# Tuning a helical minibinder against a ChaN domain protein

The target was a haem-binding uptake Tiki superfamily ChaN domain-containing protein, possibly represented here by a single domain. Its binding site was mostly helical, with hydrophobic side chains set among charged and polar ones.

Target sequence: MSTVGILGVIHDNELRKRYHLTLELIKELILEFKPDVICGEVLPDSWEKYKTDSTHRGYWGEPASEYWDLIFPLCEELKYEFVPIDWVELDVWMDFDPFKNYSEVQRSALNAESEQWFQKQLSTWNSSAIPFNSLEYDNITKQKYTWLEQINPESHVFRWECRHLIMIQRIKNAINKHPGKRVLCIVGADHNHAIYEGLAKNKDIQLVYPLK

Starting minibinder, 94 residues: MSLREEQRRLIADILRGILKEVIPYLDDKKIEDLNSLFKELLDEFNDDEDVDDGSFSSLVKKFAKKVAKIAGNEDYAEKLLKLFEKYRDDVDDD

Predicted complex (target, then binder):
Amino acid sequence: MSTVGILGVIHDNELRKRYHLTLELIKELILEFKPDVICGEVLPDSWEKYKTDSTHRGYWGEPASEYWDLIFPLCEELKYEFVPIDWVELDVWMDFDPFKNYSEVQRSALNAESEQWFQKQLSTWNSSAIPFNSLEYDNITKQKYTWLEQINPESHVFRWECRHLIMIQRIKNAINKHPGKRVLCIVGADHNHAIYEGLAKNKDIQLVYPLK
Amino acid sequence: MSLREEQRRLIADILRGILKEVIPYLDDKKIEDLNSLFKELLDEFNDDEDVDDGSFSSLVKKFAKKVAKIAGNEDYAEKLLKLFEKYRDDVDDD
């Protein structure tokens, strides 16, 4: 039986410090979990480029990324297998802007509302031992996704629904390739609920969320 | 909305249908094959300045057959074409 963990993180370094989801805590959680495999929110192409040039920052513009700053070095040092699970190939996407069909005034209001959702998510930071890895955070995040779907259903299909289906399937494929191993999914915390729900019905795994 | 924008929405809905019906059965190599095929579709669509409904329908049919081959199930091609036809009917009614 495989053990599968989910760890939601924040990609921005300053927010990680402010809300106590630091690289040091993330490192401690990884080492305590003892993964054989890390599935990470990294495009396959970005992972290939990192492997050929470890100074290469990903195509997603990740200069303050937990992957380049912590996770990739840990995988190299401790021989964890890294599996890139992200999908949002720029040459596949035509337009990811959920607000594109709105007037300037409407977009300003939508951006303000998006910021309010973000502040609600951040306000949950102390509701669990691991910030942003909680039912409260996940429920707010699901409500935010429902709002985005209402605002632009087509953008929601590309940015979130399809993306999550691919991420979940890549995780499932990694689990199947590593029977009886420990698999740790490290993703931006906004994806926690989707990955949890995508794996929760699998009786052949022990799902660990949040980490301990 | 321009014809090109309507066709982009149709591509998005086809992708959603594909991912909901097919992706749960694909290993990583087949996911990459599907991604490359979708890129091929978009490149052919974007290279054609004046894609009429006949040419677009033929492109979608070619894509659906190739998806079915990747998935190893010919029924997926027929299912995908039905999803495409359903979407076009809904847009025409709107």

The binder's first two helices lay against target residues including Trp87, Val92, Phe158, Cys162 and Ile166. The structures and the effects of each mutation were computed, not measured. Each mutant was built on the running best, initially the starting design, and compared with it. Mutated positions always belong to the binder, and the partners they touch to the target.

## Mutant 1

Ile23→Tyr/Pro24→Ser altered the end of helix 1, where Ile23 rested on the target's Gln169 and Pro24 only grazed it. The mutant ranked far worse, with no reliable binding pose. A tyrosine ring may have been a poor fit for isoleucine's place, or losing proline may have altered the turn that follows.

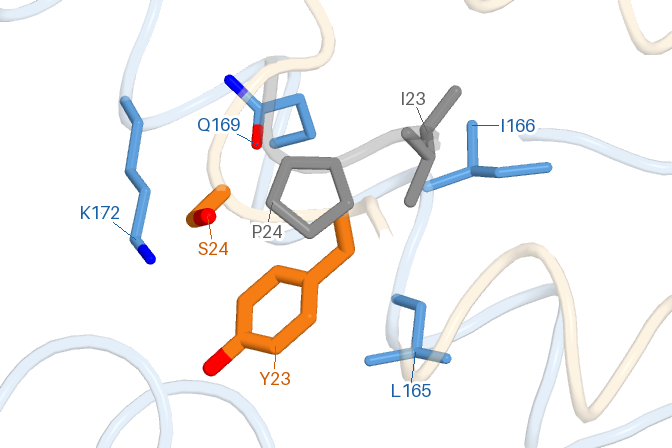
Ile23→Tyr/Pro24→Ser near target Leu165, Ile166, Gln169 and Lys172, with old side chains gray, new ones orange and target residues blue. Dashes in these pictures mark polar contacts in a single prediction; the text follows the consensus of the predictions, so the two can differ.

## Mutant 2

Leu15→Glu/Arg16→Gln/Leu19→Met changed the middle of helix 1. Leu15 had leaned on the target's Phe158, Arg16 on Val157 and Glu161, and Leu19 on Cys162 and Ile166. The calculation strongly disfavored the mutant and could not place it with confidence. Burying a charged glutamate beside phenylalanine was one plausible cost, though any of the mutations could have contributed.

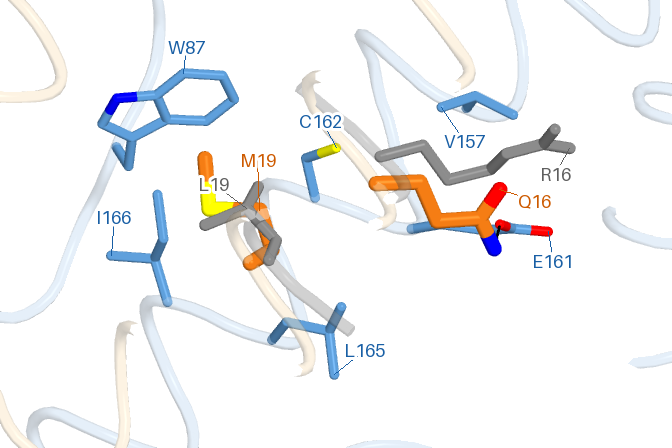
Leu19→Met and Arg16→Gln near target Val157, Glu161, Cys162 and Ile166.

## Mutant 3

Arg9→Leu/Leu26→Val replaced a helix 1 arginine with no steady partner and a loop leucine whose backbone hydrogen-bonded to the target's Asn173. Predicted binding was far weaker, and the pose became uncertain. The earlier contacts did not explain this, although losing a positive charge near the target's Glu154 may have mattered.

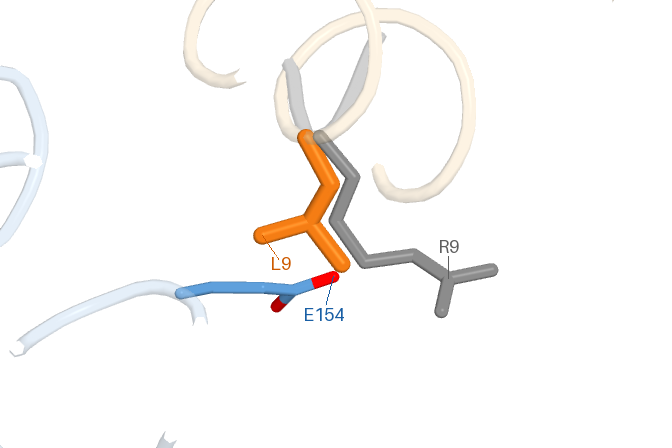
Arg9→Leu near target Glu154, overlaid on the earlier design's pose.

## Mutant 4

In Arg8→Ile/Ile23→Ser, the original arginine lay against the target's Met94, close to the like-charged Lys100, and the isoleucine against Gln169. This pair was expected to hurt badly, and no trustworthy pose emerged. Any relief from charge repulsion was perhaps outweighed by lost packing, since both replacements were shorter.

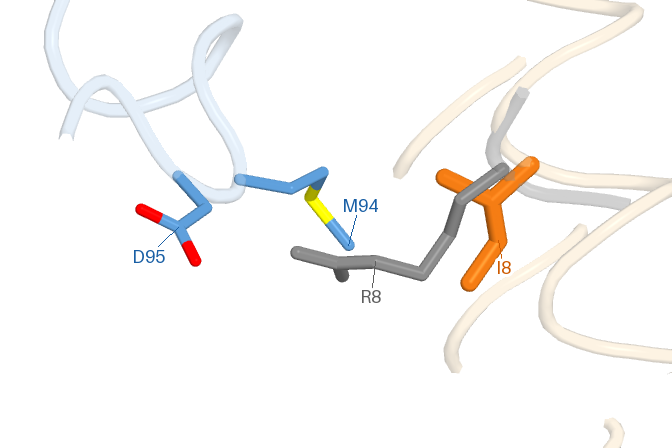
Arg8→Ile near target Met94 and Asp95, overlaid on the earlier design's pose.

## Mutant 5

Leu19→Arg/Phe38→Trp/Leu42→Gly spanned both helices. Leu19 had contacted the target's Cys162 and Ile166, Phe38 had brushed Val92 and Phe158, and Leu42 had covered Val92 and Met94. The mutant ranked much worse and lacked a dependable pose. Arginine brought charge to a nonpolar patch, while glycine removed a side chain and tends to destabilize helices, so either could have been responsible.

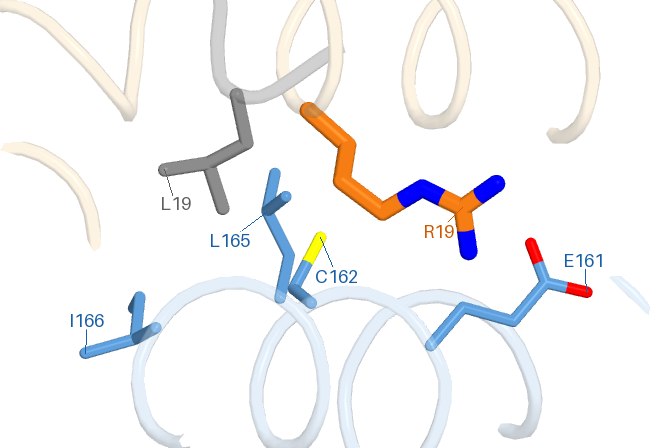
Leu19→Arg near target Glu161, Cys162, Leu165 and Ile166.

## Mutant 6

Asp28→Gln/Ile31→Thr/Tyr87→Trp involved the start of helix 2, where Asp28 hydrogen-bonded to the target's Asn173 and Ile31 sat against Gln169 and Arg170. The binder's Tyr87, in helix 4, had no lasting target contact. Predicted binding fell sharply, leaving the pose unresolved. Threonine offers less nonpolar surface and glutamine lacks aspartate's charge, which may have loosened this end of the interface.

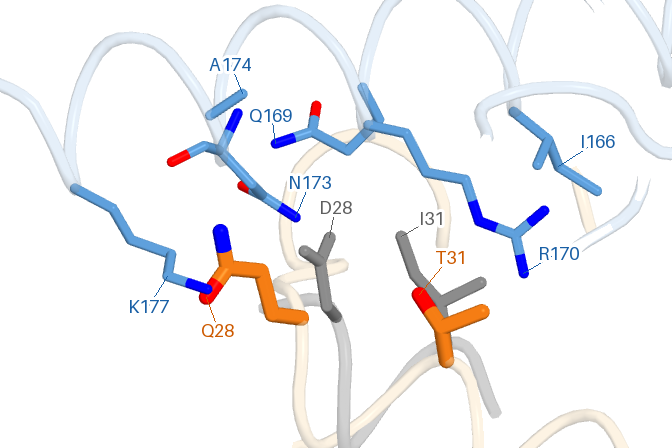
Ile31→Thr and Asp28→Gln near target Gln169, Arg170, Asn173 and Lys177, overlaid on the earlier design's pose.

## Mutant 7

Leu19→Trp/Lys20→Phe put aromatic rings where Leu19 had met the target's Cys162 and Ile166 and Lys20 had skimmed Leu165. The calculation came out heavily against it, without a credible pose. Since methionine and arginine had also appeared in disfavored mutants, position 19 may have needed leucine's particular shape.

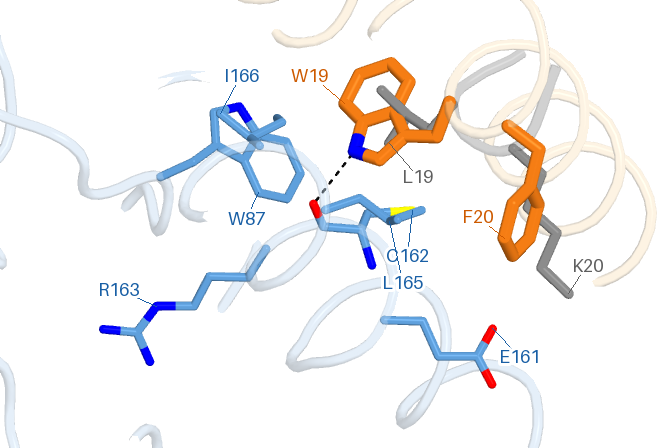
Leu19→Trp/Lys20→Phe near target Cys162, Leu165 and Ile166.

## Mutant 8

Leu19→Tyr/Phe38→Asp again replaced the leucine facing the target's Cys162 and Ile166, along with the phenylalanine lightly touching Val92 and Phe158. It ranked far worse and could not be positioned reliably. That fitted a preference for leucine, but aspartate in a nonpolar setting was an equally plausible cause.

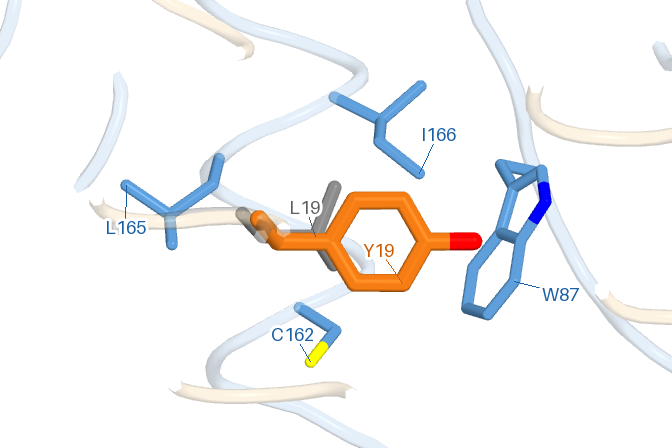
Leu19→Tyr near target Trp87, Cys162, Leu165 and Ile166.

## Mutant 9

Leu42→Tyr/Asn46→Lys changed neighboring turns of helix 2, where Leu42 lay on the target's Val92 and Met94 and Asn46 just reached Met94. Predicted binding was far stronger, and this mutant became the running best.

Tyr42 nestled against the target's Val92, Asp95 and Phe96 and hydrogen-bonded to Asp95, while Lys46 formed a salt bridge to that same aspartate. The binder's Arg8 also gained contact with Asp95 and Phe96, including a hydrogen bond to the Asp95 backbone. A ring for the nonpolar surface, with a hydroxyl and a positive charge for the acid, probably suited this mixed patch. The two mutations' shares could not be separated.

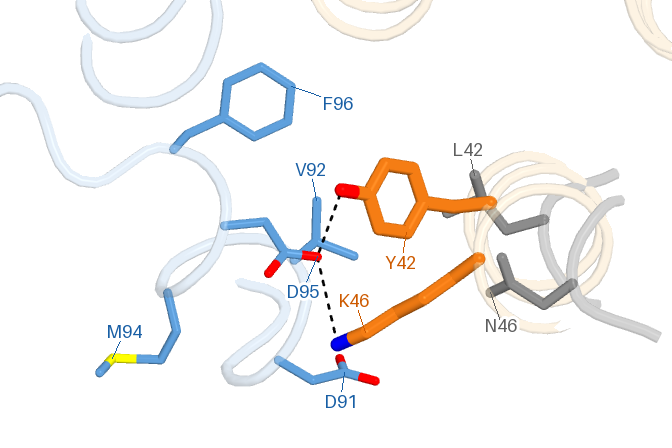
Leu42→Tyr/Asn46→Lys near target Val92, Met94, Asp95 and Phe96.

## Mutant 10

Arg8→Tyr/Lys46→Tyr replaced two positive residues. Arg8 now lay on the target's Asp95 and Phe96, hydrogen-bonded to the Asp95 backbone and paired with Glu154, while Lys46 paired with Asp95. The mutant was strongly disfavored. Both tyrosines still touched Asp95, and Tyr8 touched Phe96, but the salt bridges and hydrogen bond were gone. Packing alone apparently could not replace charge pairing here.

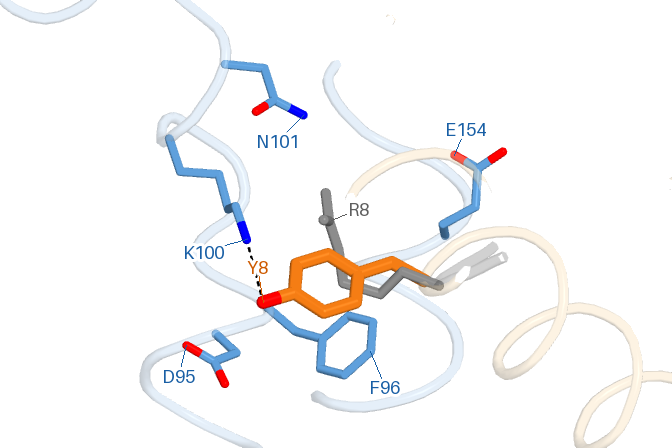
Arg8→Tyr near target Asp95, Phe96, Lys100 and Glu154.

## Mutant 11

Glu5→Arg/Glu32→Asp altered a helix 1 glutamate that hardly reached the target's Asn101 and a helix 2 glutamate that touched Pro44 and paired with Arg170. The ranking was about the same, so neither mutation was kept. Arg5 formed a salt bridge to Glu154 and Asp32 retained the one to Arg170, but the binder's Lys39 lost its bridge to the target's Asp91. Gains and losses may have canceled.

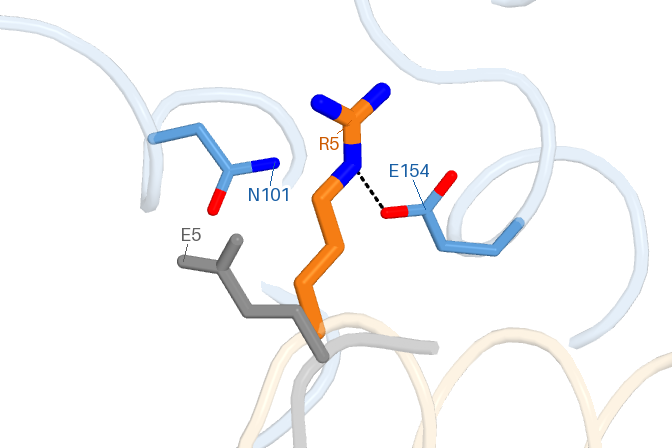
Glu5→Arg near target Asn101 and Glu154.

## Mutant 12

Arg9→Lys/Arg16→His/Leu41→Met came next. In the running best, Arg9 formed a salt bridge with the target's Glu154, Arg16 lay on Val157 and paired with Glu161, and Leu41 in helix 2 had no steady partner. The combination ranked better and became the running best.

Lys9 preserved the Glu154 bridge. His16 gave up the Glu161 bridge but touched Val157, Glu161 and now Cys162, while Met41 made no regular target contact. The binder's Glu5 also paired with the target's Lys100, though its Asn35 lost a hydrogen bond to Trp87. Histidine's compact ring may have fitted better, but no mutation was tested alone.

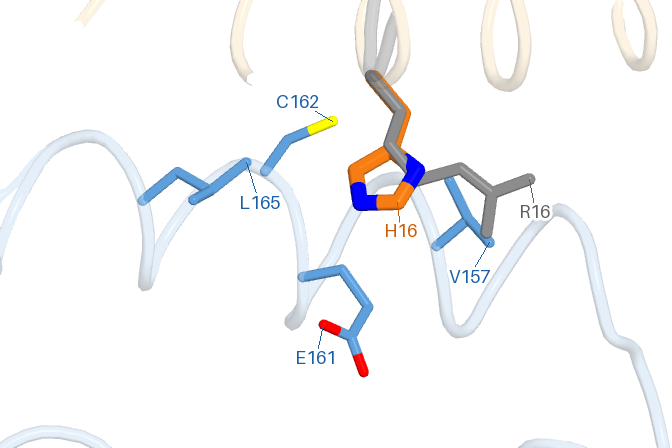
Arg16→His near target Val157, Glu161, Cys162 and Leu165.

## Mutant 13

In Leu15→Val/Lys39→Phe, the leucine had nestled among the target's Trp87, Phe158 and Cys162, while the lysine had lain across Glu89 and Val92 and paired with Asp91. These mutations were expected to hurt greatly, and the pose was unreliable. Valine may have been too short for the hydrophobic cluster, and phenylalanine could not supply a salt bridge.

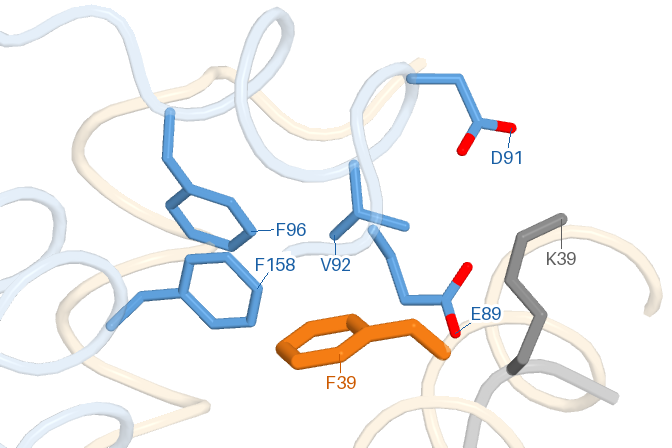
Lys39→Phe near target Glu89, Asp91 and Val92, overlaid on the earlier design's pose.

## Mutant 14

Leu26→Met/Asp53→Ser changed the loop residue whose backbone bonded to the target's Asn173 and a helix 3 residue without a steady partner. Predicted binding was essentially unchanged, and the running best stood. Met26 kept the hydrogen bond, which does not directly involve the side chain, and Ser53 gained no contact.

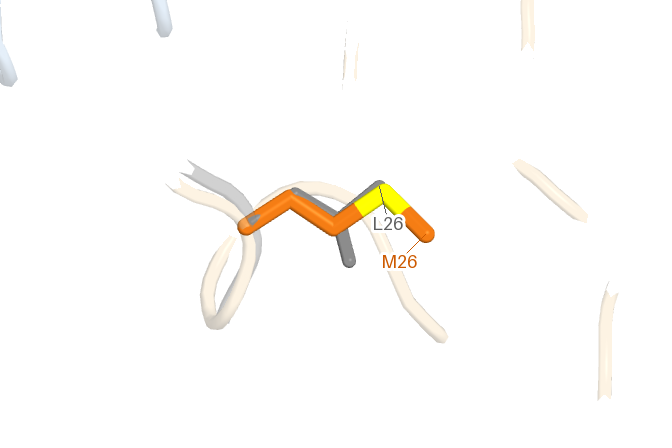
Leu26→Met, with no target residue close enough to be drawn.

## Mutant 15

Ala12→Val/Asn35→Ile/Lys61→Tyr made three positions more hydrophobic. Ala12 had touched the target's Phe96 and Glu154, Asn35 had touched Trp87, and Lys61 in helix 3 had no regular partner. The calculation showed no clear preference, so the mutations were dropped. Val12 met Phe96, Val157 and Phe158, and Ile35 reached Ile166 as well as Trp87. The contacts did not explain why the extra packing brought no benefit.

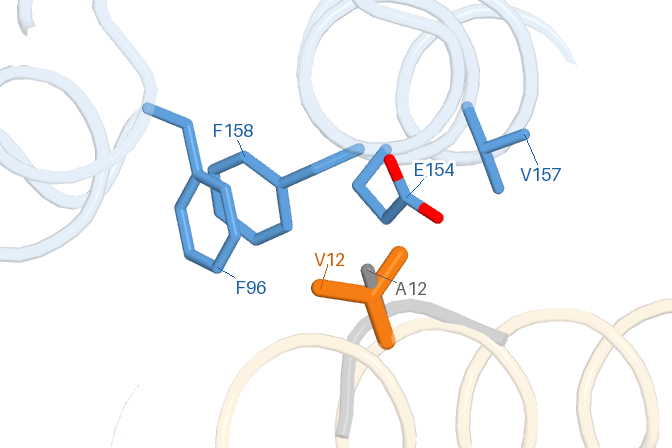
Ala12→Val near target Phe96, Glu154, Val157 and Phe158.

## Mutant 16

Leu26→Met/Asn35→Ile/Ser36→Ala revisited the residues facing the target's Asn173 and Trp87, and included a serine with no stable contact. It ranked roughly level with the running best, which was retained. Met26 again held the backbone bond, and Ile35 again reached Ile166. Both mutations therefore looked tolerated, without evident advantage.

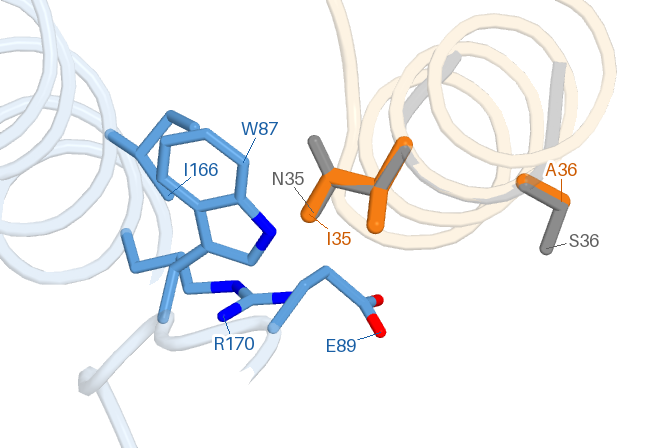
Asn35→Ile/Ser36→Ala near target Trp87, Glu89, Ile166 and Arg170.

## Mutant 17

Lys9→Phe/His16→Asp/Leu26→Glu replaced the lysine paired with the target's Glu154, the histidine on Val157, Glu161 and Cys162, and the loop leucine bonded to Asn173. Predicted binding was much weaker, with no convincing pose. Removing a positive charge beside Glu154 and adding a negative one beside Glu161 probably suited this acidic stretch poorly.

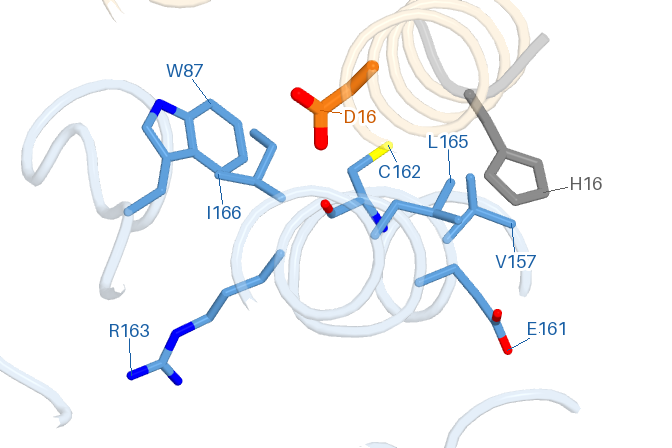
His16→Asp near target Val157, Glu161 and Cys162, overlaid on the earlier design's pose.

## Mutant 18

Glu5→His/Leu26→Tyr/Tyr42→Leu restored the original residue at position 42. Glu5 had paired with the target's Lys100, Leu26 had bonded to Asn173, and Tyr42 had engaged Val92, Asp95 and Phe96. The mutant ranked far worse. His5 hydrogen-bonded to Glu154 and Tyr26 kept the backbone bond, but Leu42 reached only Glu89 and Val92. Losing tyrosine's hold on Asp95 and Phe96 was a likely cause, though the other mutations may have contributed.

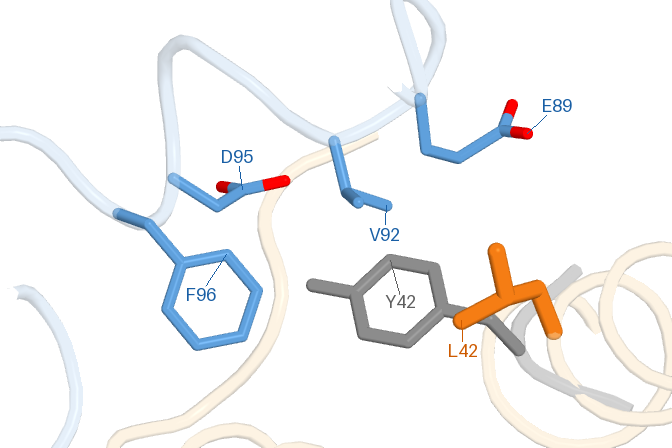
Tyr42→Leu near target Glu89, Val92, Asp95 and Phe96.

## What the predictions favored

The best design was mutant 12, carrying Arg9→Lys/Arg16→His/Leu41→Met/Leu42→Tyr/Asn46→Lys. It ranked far better than the start, and its interface was predicted with confidence.

Final sequence: MSLREEQRKLIADILHGILKEVIPYLDDKKIEDLNSLFKEMYDEFKDDEDVDDGSFSSLVKKFAKKVAKIAGNEDYAEKLLKLFEKYRDDVDDD

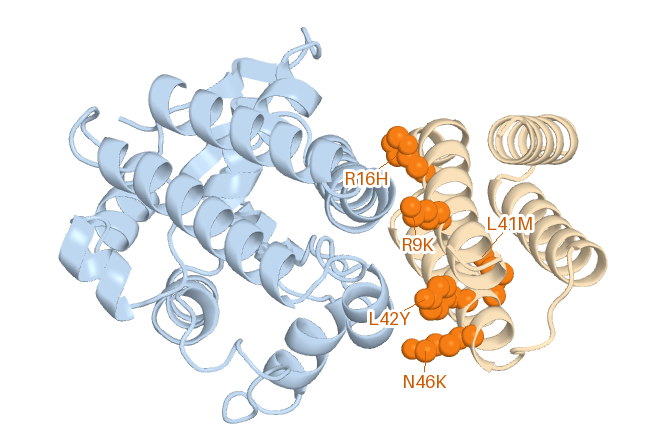
The final complex, with the target pale blue, the binder pale orange and side chains that differ from the start as orange spheres.

The predictions favored a hydrophobic center, with the binder's Leu15, Leu19 and Phe38 against the target's Trp87, Phe158, Cys162 and Ile166, and its Ile23 and Ile31 beside Gln169. The largest gain came with binder Tyr42 and Lys46 together, offering a ring, a hydroxyl and a positive charge to the target's Val92, Asp95 and Phe96.

Around that center, the calculation favored positive binder residues at positions 8, 9 and 39, near the target's Asp95, Glu154 and Asp91. The best design also had histidine at 16, and used Asp28 and the backbone at 26 to hold the target's Asn173. Binder positions 12 and 35 tolerated modestly larger nonpolar side chains.

Because mutations always came in groups, the warnings for single positions remained inferences. The predictions argued against charging, shrinking or enlarging the central hydrophobic residues, placing an acid at binder position 16, and trading the positive residues that face the target's acids for uncharged ones.